Single changes in a nanobody against an HPr family phosphocarrier protein

Target, an HPr family phosphocarrier protein from Opitutaceae (possibly one domain of it): MKTKIVRVPWPQGLHLLPAATIVRAAQRFRSSIHVRVGSRMSEATSILGLVVLCATLNTEVRIEIQGEDEREALHAVAACFESDPSTRP

Starting nanobody (VHH, 118 residues): QVQLVESGGGLVQAGGSLRLSCVVSGSVSNIAFVGWYRQAPGKQRELVAAILIDGGTDYVDSVKGRFTISKDNAKKTVYLQMNSLKPEDTADYFCNLYSLSLPSGSVWGQGTQVTVSS

Predicted structure:
């Protein structure tokens, strides 16, 4: 199992666009991927679950991953928090 | 299109060193990581080391302290310095680039063979 803390970089928080980016990245891996904000948690493959976490700008988010490809999955999902989805179609 | 070409493999005695190179050609954006993988005969391909978008590095335990991943952005090249090589490091080594912008996510090189004799 791998965990990492990232911060929400988007002024509008974890809204539909960055959530879709996370879902697309997570779907490529066989590992179980969860995103946690405080006591709230969502599967990284659930776009509605991610949005209802209501993570705002600079909120700490914990990525929790377990599986055969957990290292790759962590790197890919964490990278979603380094990009600005509004600059890519 | 994006292509990766590995080089630097070969035959080396235990305790020796090799440096692998992975040259990236073409244009790609939003790179999440570039990783080195290896596959020994009869085994599944496994991650060995990765260099991340933020410049950080990640290594599997079996190579920590012996292998170093690095990059040269001007040459569009990612390196794997392999020191203190052991026979169990014998494998085909593959470079992988994962991009958030690519439809498939990943691009793989053709691989380069490393053989460590005792």
């Amino acid at each position: 199992m791998k965990t990492k803390i990232v911060r929400v970089p988007w002024p509008q928080g974890l809204h539909l666009l960055p959530a879709a980016t996370i879902v697309r990245a997570a779907q490529r891996f066989r590992s179980s991927i969860h995103v946690r904000v405080g006591s709230r948690m969502s599967e990284a493959t659930s776009i509605l679950g991610l949005v209802v976490l209501c993570a705002t700008l600079n909120t700490e988010v914990r990525i929790e991953i377990q599986g055969e490809d957990e290292r790759e999955a962590l790197h890919a999902v964490a990278a979603c928090f380094e990009s600005d989805p509004s600059t890519r179609p | 299109q994006v292509q990766l070409v590995e080089s630097g493999g070969g035959l080396v005695q235990a305790g020796g060193s090799l440096r692998l190179s992975c040259v990236v050609s073409g244009s790609v954006s939003n790179i999440a990581f570039v990783g080195w993988y290896r596959q020994a005969p009869g085994k599944q391909r496994e991650l060995v080391a990765a260099i991340l978008i933020d410049g950080g590095t990640d290594y599997v335990d079996s190579v920590k302290g012996r292998f170093t991943i690095s990059k040269d952005n001007a040459k569009k090249t990612v390196y794997l310095q392999m020191n203190s090589l052991k026979p169990e490091d014998t494998a085909d080594y593959f470079c992988n680039l994962y991009s958030l912008s690519l439809p498939s996510g990943s691009v793989w090189g053709q691989g380069t063979q490393v053989t460590v004799s005792s």

The site lay mainly on the target's helices, where Ala25, Ala76, Ala79 and Cys80 sat among Arg28, Arg71, Glu72 and His75. Loops added Phe29, Glu68 and Glu82 through Pro85, and a strand added Lys4. Numbering runs sequentially along each chain and follows no antibody scheme.

All structures and binding outcomes here were computed, and none was measured. Each mutant made one change to the working design, meaning the best nanobody so far. At first that was the starting sequence, which could not be placed reliably on the target.

Changing Ala50 to Thr in the binder's CDR2 would probably compromise binding, according to the prediction. Neither version had a dependable pose, so no contacts could explain the result. Ala50 stayed.

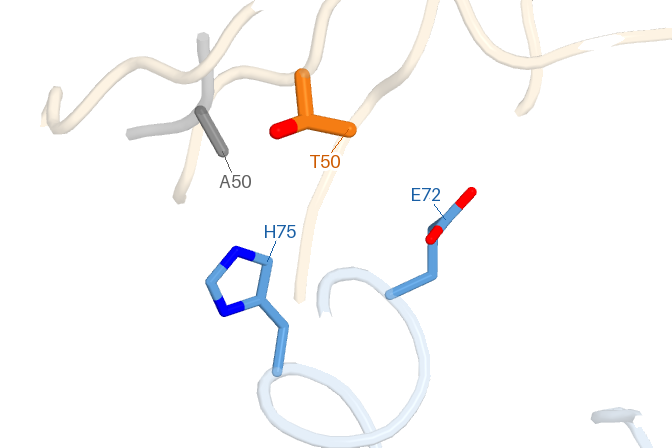
Ala50 to Thr, with the old side chain in gray, the new one in orange and target residues Glu72 and His75 in blue. These views use one predicted model apiece and draw its polar contacts as dashes; the text goes by what most predictions agree on, which may be fewer bonds.

With Tyr98 to Phe in CDR3, the modelled interaction was greatly reinforced. The nanobody now took a defined position, with Phe98 against the target's Ala25, Arg28, Phe29 and Ala76. Phenylalanine is tyrosine without the hydroxyl, and burying that polar group in a largely nonpolar patch may have been costly. This mutant became the working design.

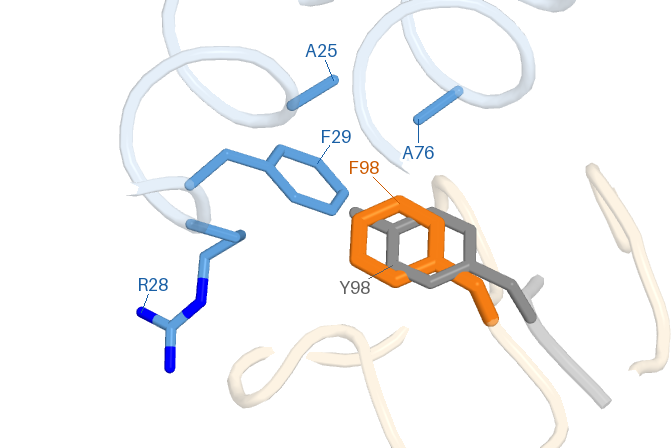
Tyr98 to Phe, with target residues Ala25, Arg28, Phe29 and Ala76.

Here's what Pro103 to Val in CDR3 did: it left predicted affinity about the same. Proline had only grazed the target's Arg28, whereas valine made a backbone hydrogen bond to it. That bond brought no evident net gain, and Pro103 was kept.

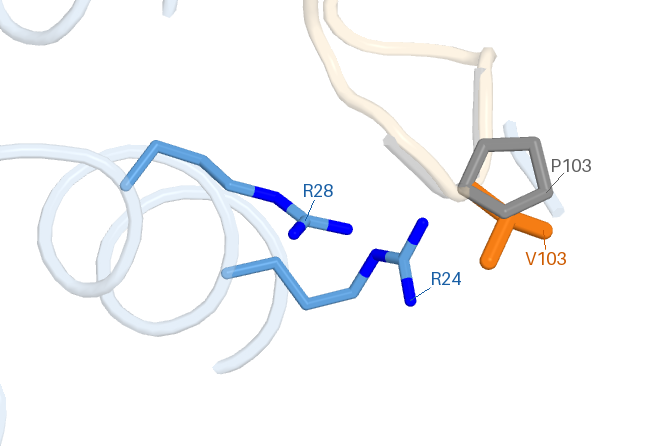
Pro103 to Val, with target residues Arg24 and Arg28.

For computed binding, Phe98 to Val in CDR3 was very harmful. The ring had covered the target's Ala25, Arg28, Phe29 and Ala76, and with valine no reliable pose remained. Valine is also hydrophobic, but was probably too short to span that patch. Phe98 stayed.

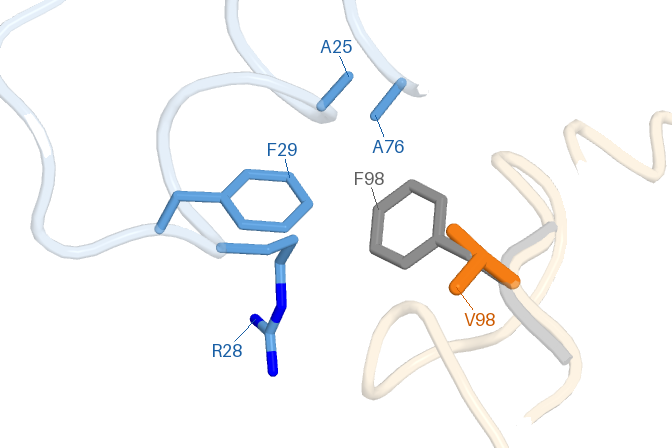
Phe98 to Val, laid onto the earlier design's pose, with target residues Ala25, Arg28, Phe29 and Ala76.

Phe33 to Trp in CDR1, compared with the working design, produced roughly equivalent predicted binding. Phenylalanine rested on the target's Glu72 and His75, and tryptophan kept both while also reaching Phe29 and Ala76. There seemed to be room for a larger ring but no reward for it, so Phe33 remained.

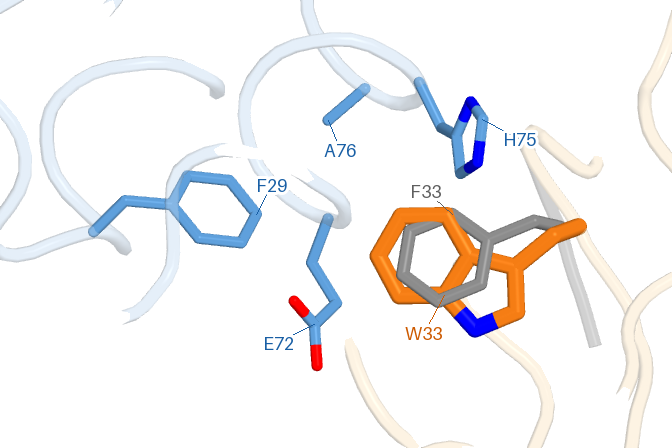
Phe33 to Trp, with target residues Phe29, Glu72, His75 and Ala76.

Asp58 to Ser in CDR2 was evaluated, and the computed call was strongly unfavorable. Aspartate had formed a salt bridge with the target's Arg71 and had lain against His75, hydrogen bonding to it. With serine the nanobody adopted a different pose, in which Ser58 just brushed the target's Leu16. This suggested that the carboxylate helped fix the binder's orientation, and the change was dropped.

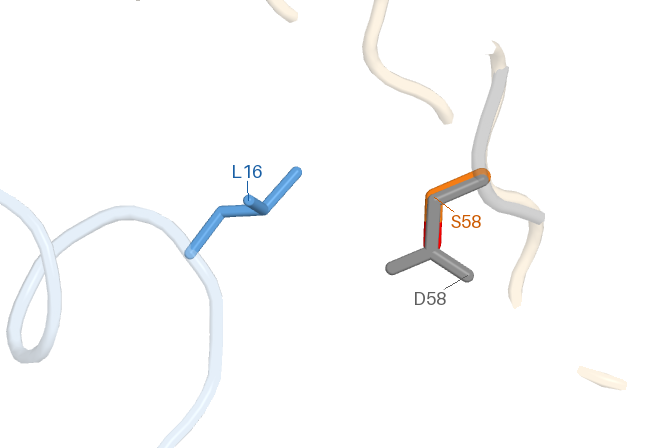
Asp58 to Ser, with the old binder laid onto the mutant's pose and target residue Leu16 shown.

If Asp58 were changed to Tyr instead, binding would be expected to suffer. The links to the target's Arg71 and His75 again gave way to another pose, with Tyr58 against the target's Leu16. That packing may explain why the loss was smaller than with serine, but neither neutral side chain could supply a salt bridge. Asp58 was retained.

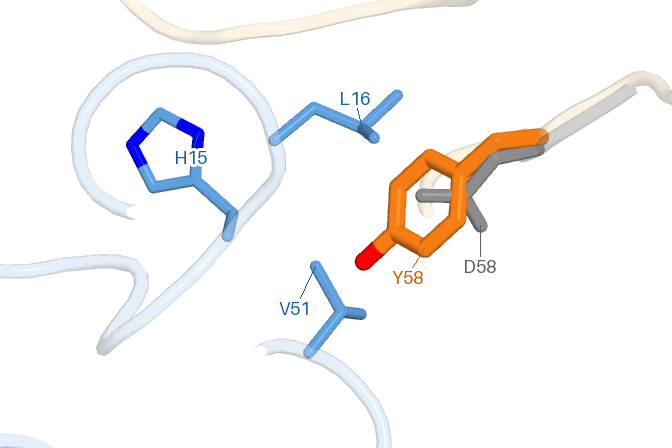
Asp58 to Tyr, with the old binder laid onto the mutant's pose and target residues His15, Leu16 and Val51 shown.

Due to Ala32 to Ser in CDR1, the predicted interaction was badly undermined. Alanine had made only glancing contact with the target's His75, Ala76 and Ala79, yet the mutant could not be placed with confidence. Such light contacts did not explain so large a loss, although a hydroxyl might have disturbed the loop or lacked a partner. Ala32 stayed.

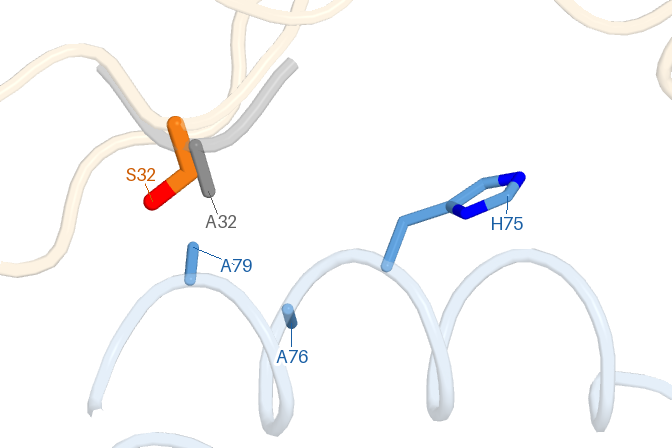
Ala32 to Ser, laid onto the earlier design's pose, with target residues His75, Ala76 and Ala79.

Here's what Leu52 to Tyr in CDR2 did: it sharply lowered predicted affinity. Leucine had sat against the target's His75, while tyrosine left the nanobody without a dependable pose. The long, rigid ring may have been too bulky for the space, and it was not carried forward.

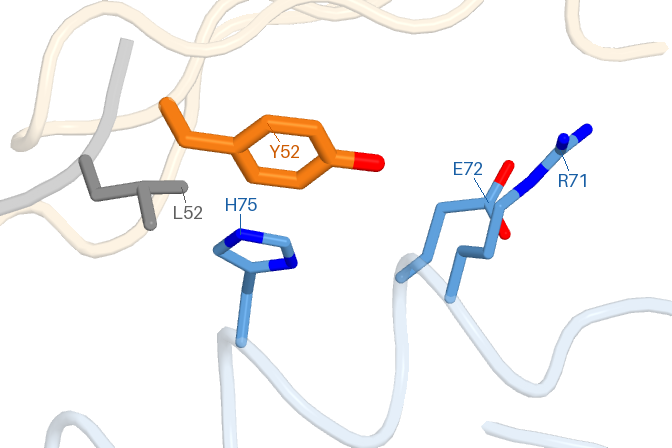
Leu52 to Tyr, with target residues Arg71, Glu72 and His75.

For modelled binding, Ile53 to Arg in CDR2 was beneficial. Isoleucine had contacted only the target's Ala79. Arginine lay along Ala79, Glu82, Ser83, Asp84 and Pro85, and hydrogen bonded to the backbone of Ala79 and Glu82. A long, positively charged hydrogen bond donor plausibly suited this acidic loop and its backbone carbonyls. Arg53 joined Phe98 in the working design.

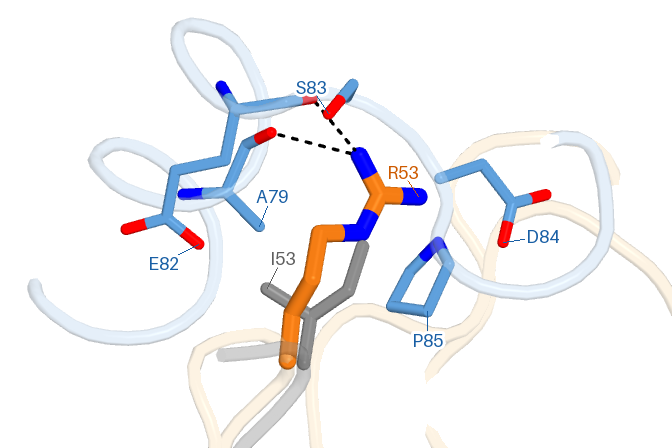
Ile53 to Arg, with target residues Ala79, Glu82, Ser83, Asp84 and Pro85.

Leu52 to Thr, set against this working design, gave about the same computed binding. Threonine touched the target's His75 as leucine had, and the binder's Arg53 gained a salt bridge with the target's Glu82. A smaller residue was apparently tolerated, but even with the added charge pair it offered no advantage, so it was not adopted.

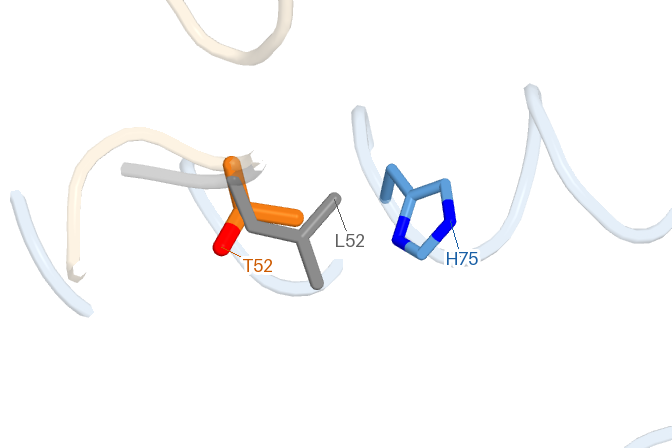
Leu52 to Thr, with target residue His75.

When Leu100 to Gly in CDR3 was assessed, the prediction was strongly unfavorable. Leucine had covered the target's Ala79 and Cys80, and with glycine no trustworthy pose emerged. Removing the side chain probably gave up hydrophobic burial and may also have loosened the loop. Leu100 stayed.

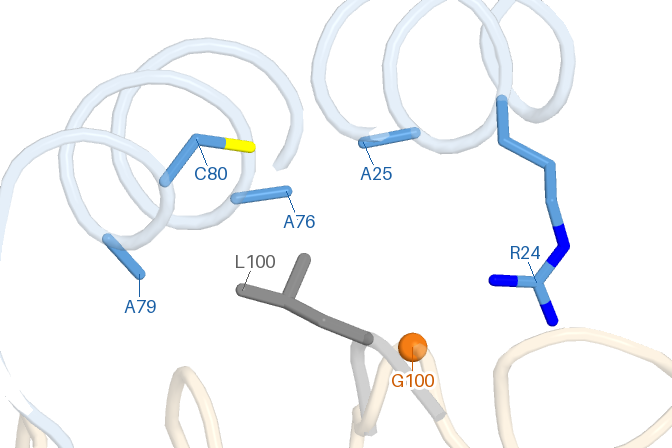
Leu100 to Gly, laid onto the earlier design's pose, with target residues Arg24, Ala25, Ala76, Ala79 and Cys80.

If Leu52 were changed to Pro, binding would be expected to improve greatly. Both residues rested on the target's His75, so the contacts did not explain the gain. Smaller size alone was an unlikely cause, since threonine had been neutral. Proline restricts the backbone, and it may have held CDR2 in a suitable shape while avoiding the bulk of tyrosine. Pro52 entered the working design.

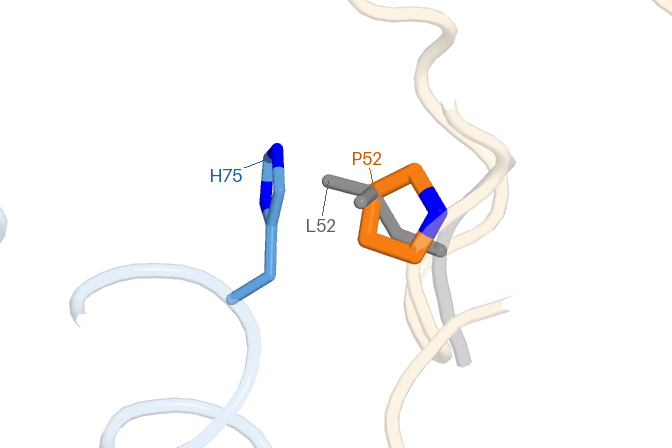
Leu52 to Pro, with target residue His75.

Due to Phe98 to Leu in CDR3, the modelled interaction was severely weakened. In this working design the ring met the target's Arg28, Phe29 and Ala76, whereas leucine reached only Ala76. A new backbone hydrogen bond from the binder's Ser104 to the target's Arg28 did not compensate. As with valine, an aliphatic side chain seemed unable to replace the broad, flat ring, and Phe98 was kept.

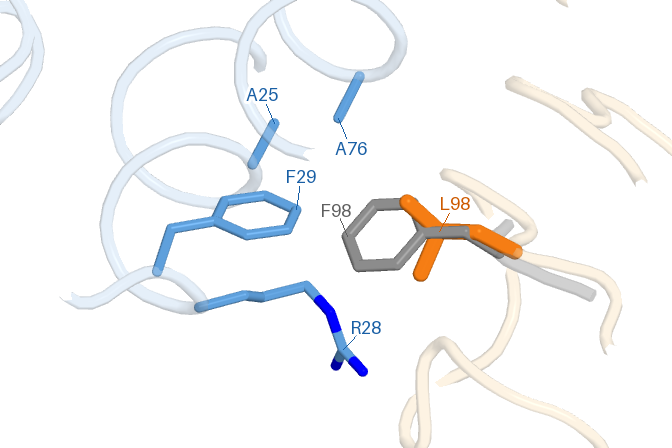
Phe98 to Leu, with target residues Ala25, Arg28, Phe29 and Ala76.

Here's what Arg53 to Tyr in CDR2 did: it lowered predicted affinity. Tyrosine lay against the target's Ala78, Ala79 and Glu82, but lacked arginine's hydrogen bonds to the target backbone and its reach to Ser83, Asp84 and Pro85. The binder's Asn30 also lost a backbone hydrogen bond to the target's Asp84. The binder's Asp54 no longer sat near the like charge of the target's Glu82, but any relief was apparently too small. Arg53 stayed.

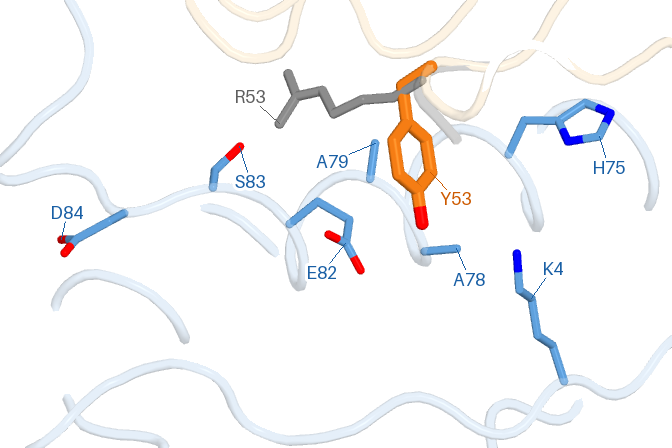
Arg53 to Tyr, with target residues including Ala78, Ala79, Glu82, Ser83 and Asp84.

For predicted binding, Phe33 to Leu in CDR1 was very damaging. Leucine kept the contact with the target's His75 but lost the one with Glu72. Since tryptophan had been tolerated, the position probably needed an aromatic ring broad enough to cover both. Phe33 remained.

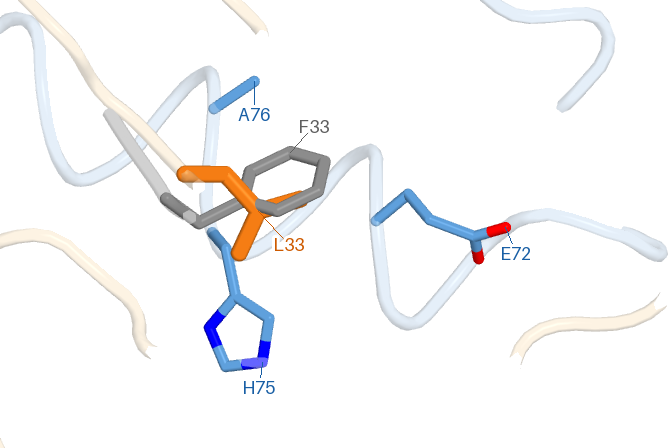
Phe33 to Leu, with target residues Glu72, His75 and Ala76.

The best design overall combined Tyr98 to Phe, Ile53 to Arg and Leu52 to Pro. It was predicted to bind far better than the starting nanobody, with a confidently modelled interface.

Final sequence: QVQLVESGGGLVQAGGSLRLSCVVSGSVSNIAFVGWYRQAPGKQRELVAAIPRDGGTDYVDSVKGRFTISKDNAKKTVYLQMNSLKPEDTADYFCNLFSLSLPSGSVWGQGTQVTVSS

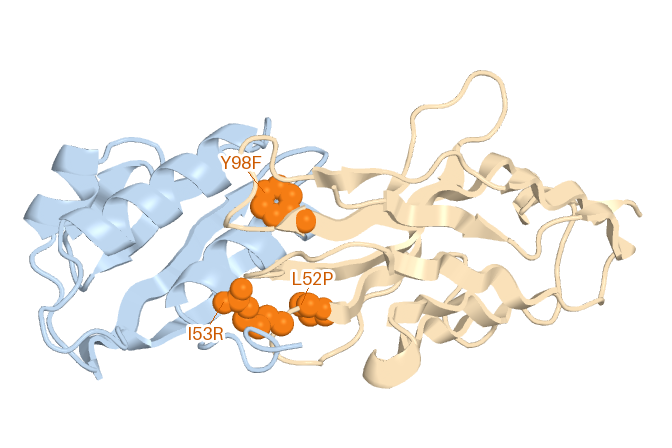
The whole final complex, with the target in pale blue, the binder in pale orange and the side chains that differ from the start as orange spheres.

For this target, the predictions favored hydrophobic cover over the helices. That meant phenylalanine at binder position 98 against the target's Arg28, Phe29 and Ala76, leucine at 100 over Ala79 and Cys80, and an aromatic ring at 33 across Glu72 and His75. In CDR2 they favored proline at 52 beside the target's His75, arginine at 53 along the acidic loop, and aspartate at 58 paired with Arg71 and His75. The binder's framework residues Tyr37 and Leu47 also hydrogen bonded to the target's Glu72 and Arg71 respectively, and its Asp54 formed a salt bridge with the target's Lys4, though these positions were never varied.

In the binder, the predictions argued against tyrosine or smaller aliphatic residues at 98, leucine at 33, glycine at 100, loss of the charge at 58, tyrosine at 52 or 53, and serine at 32 or threonine at 50 in place of alanine. Extra contacts alone were not enough to improve predicted binding.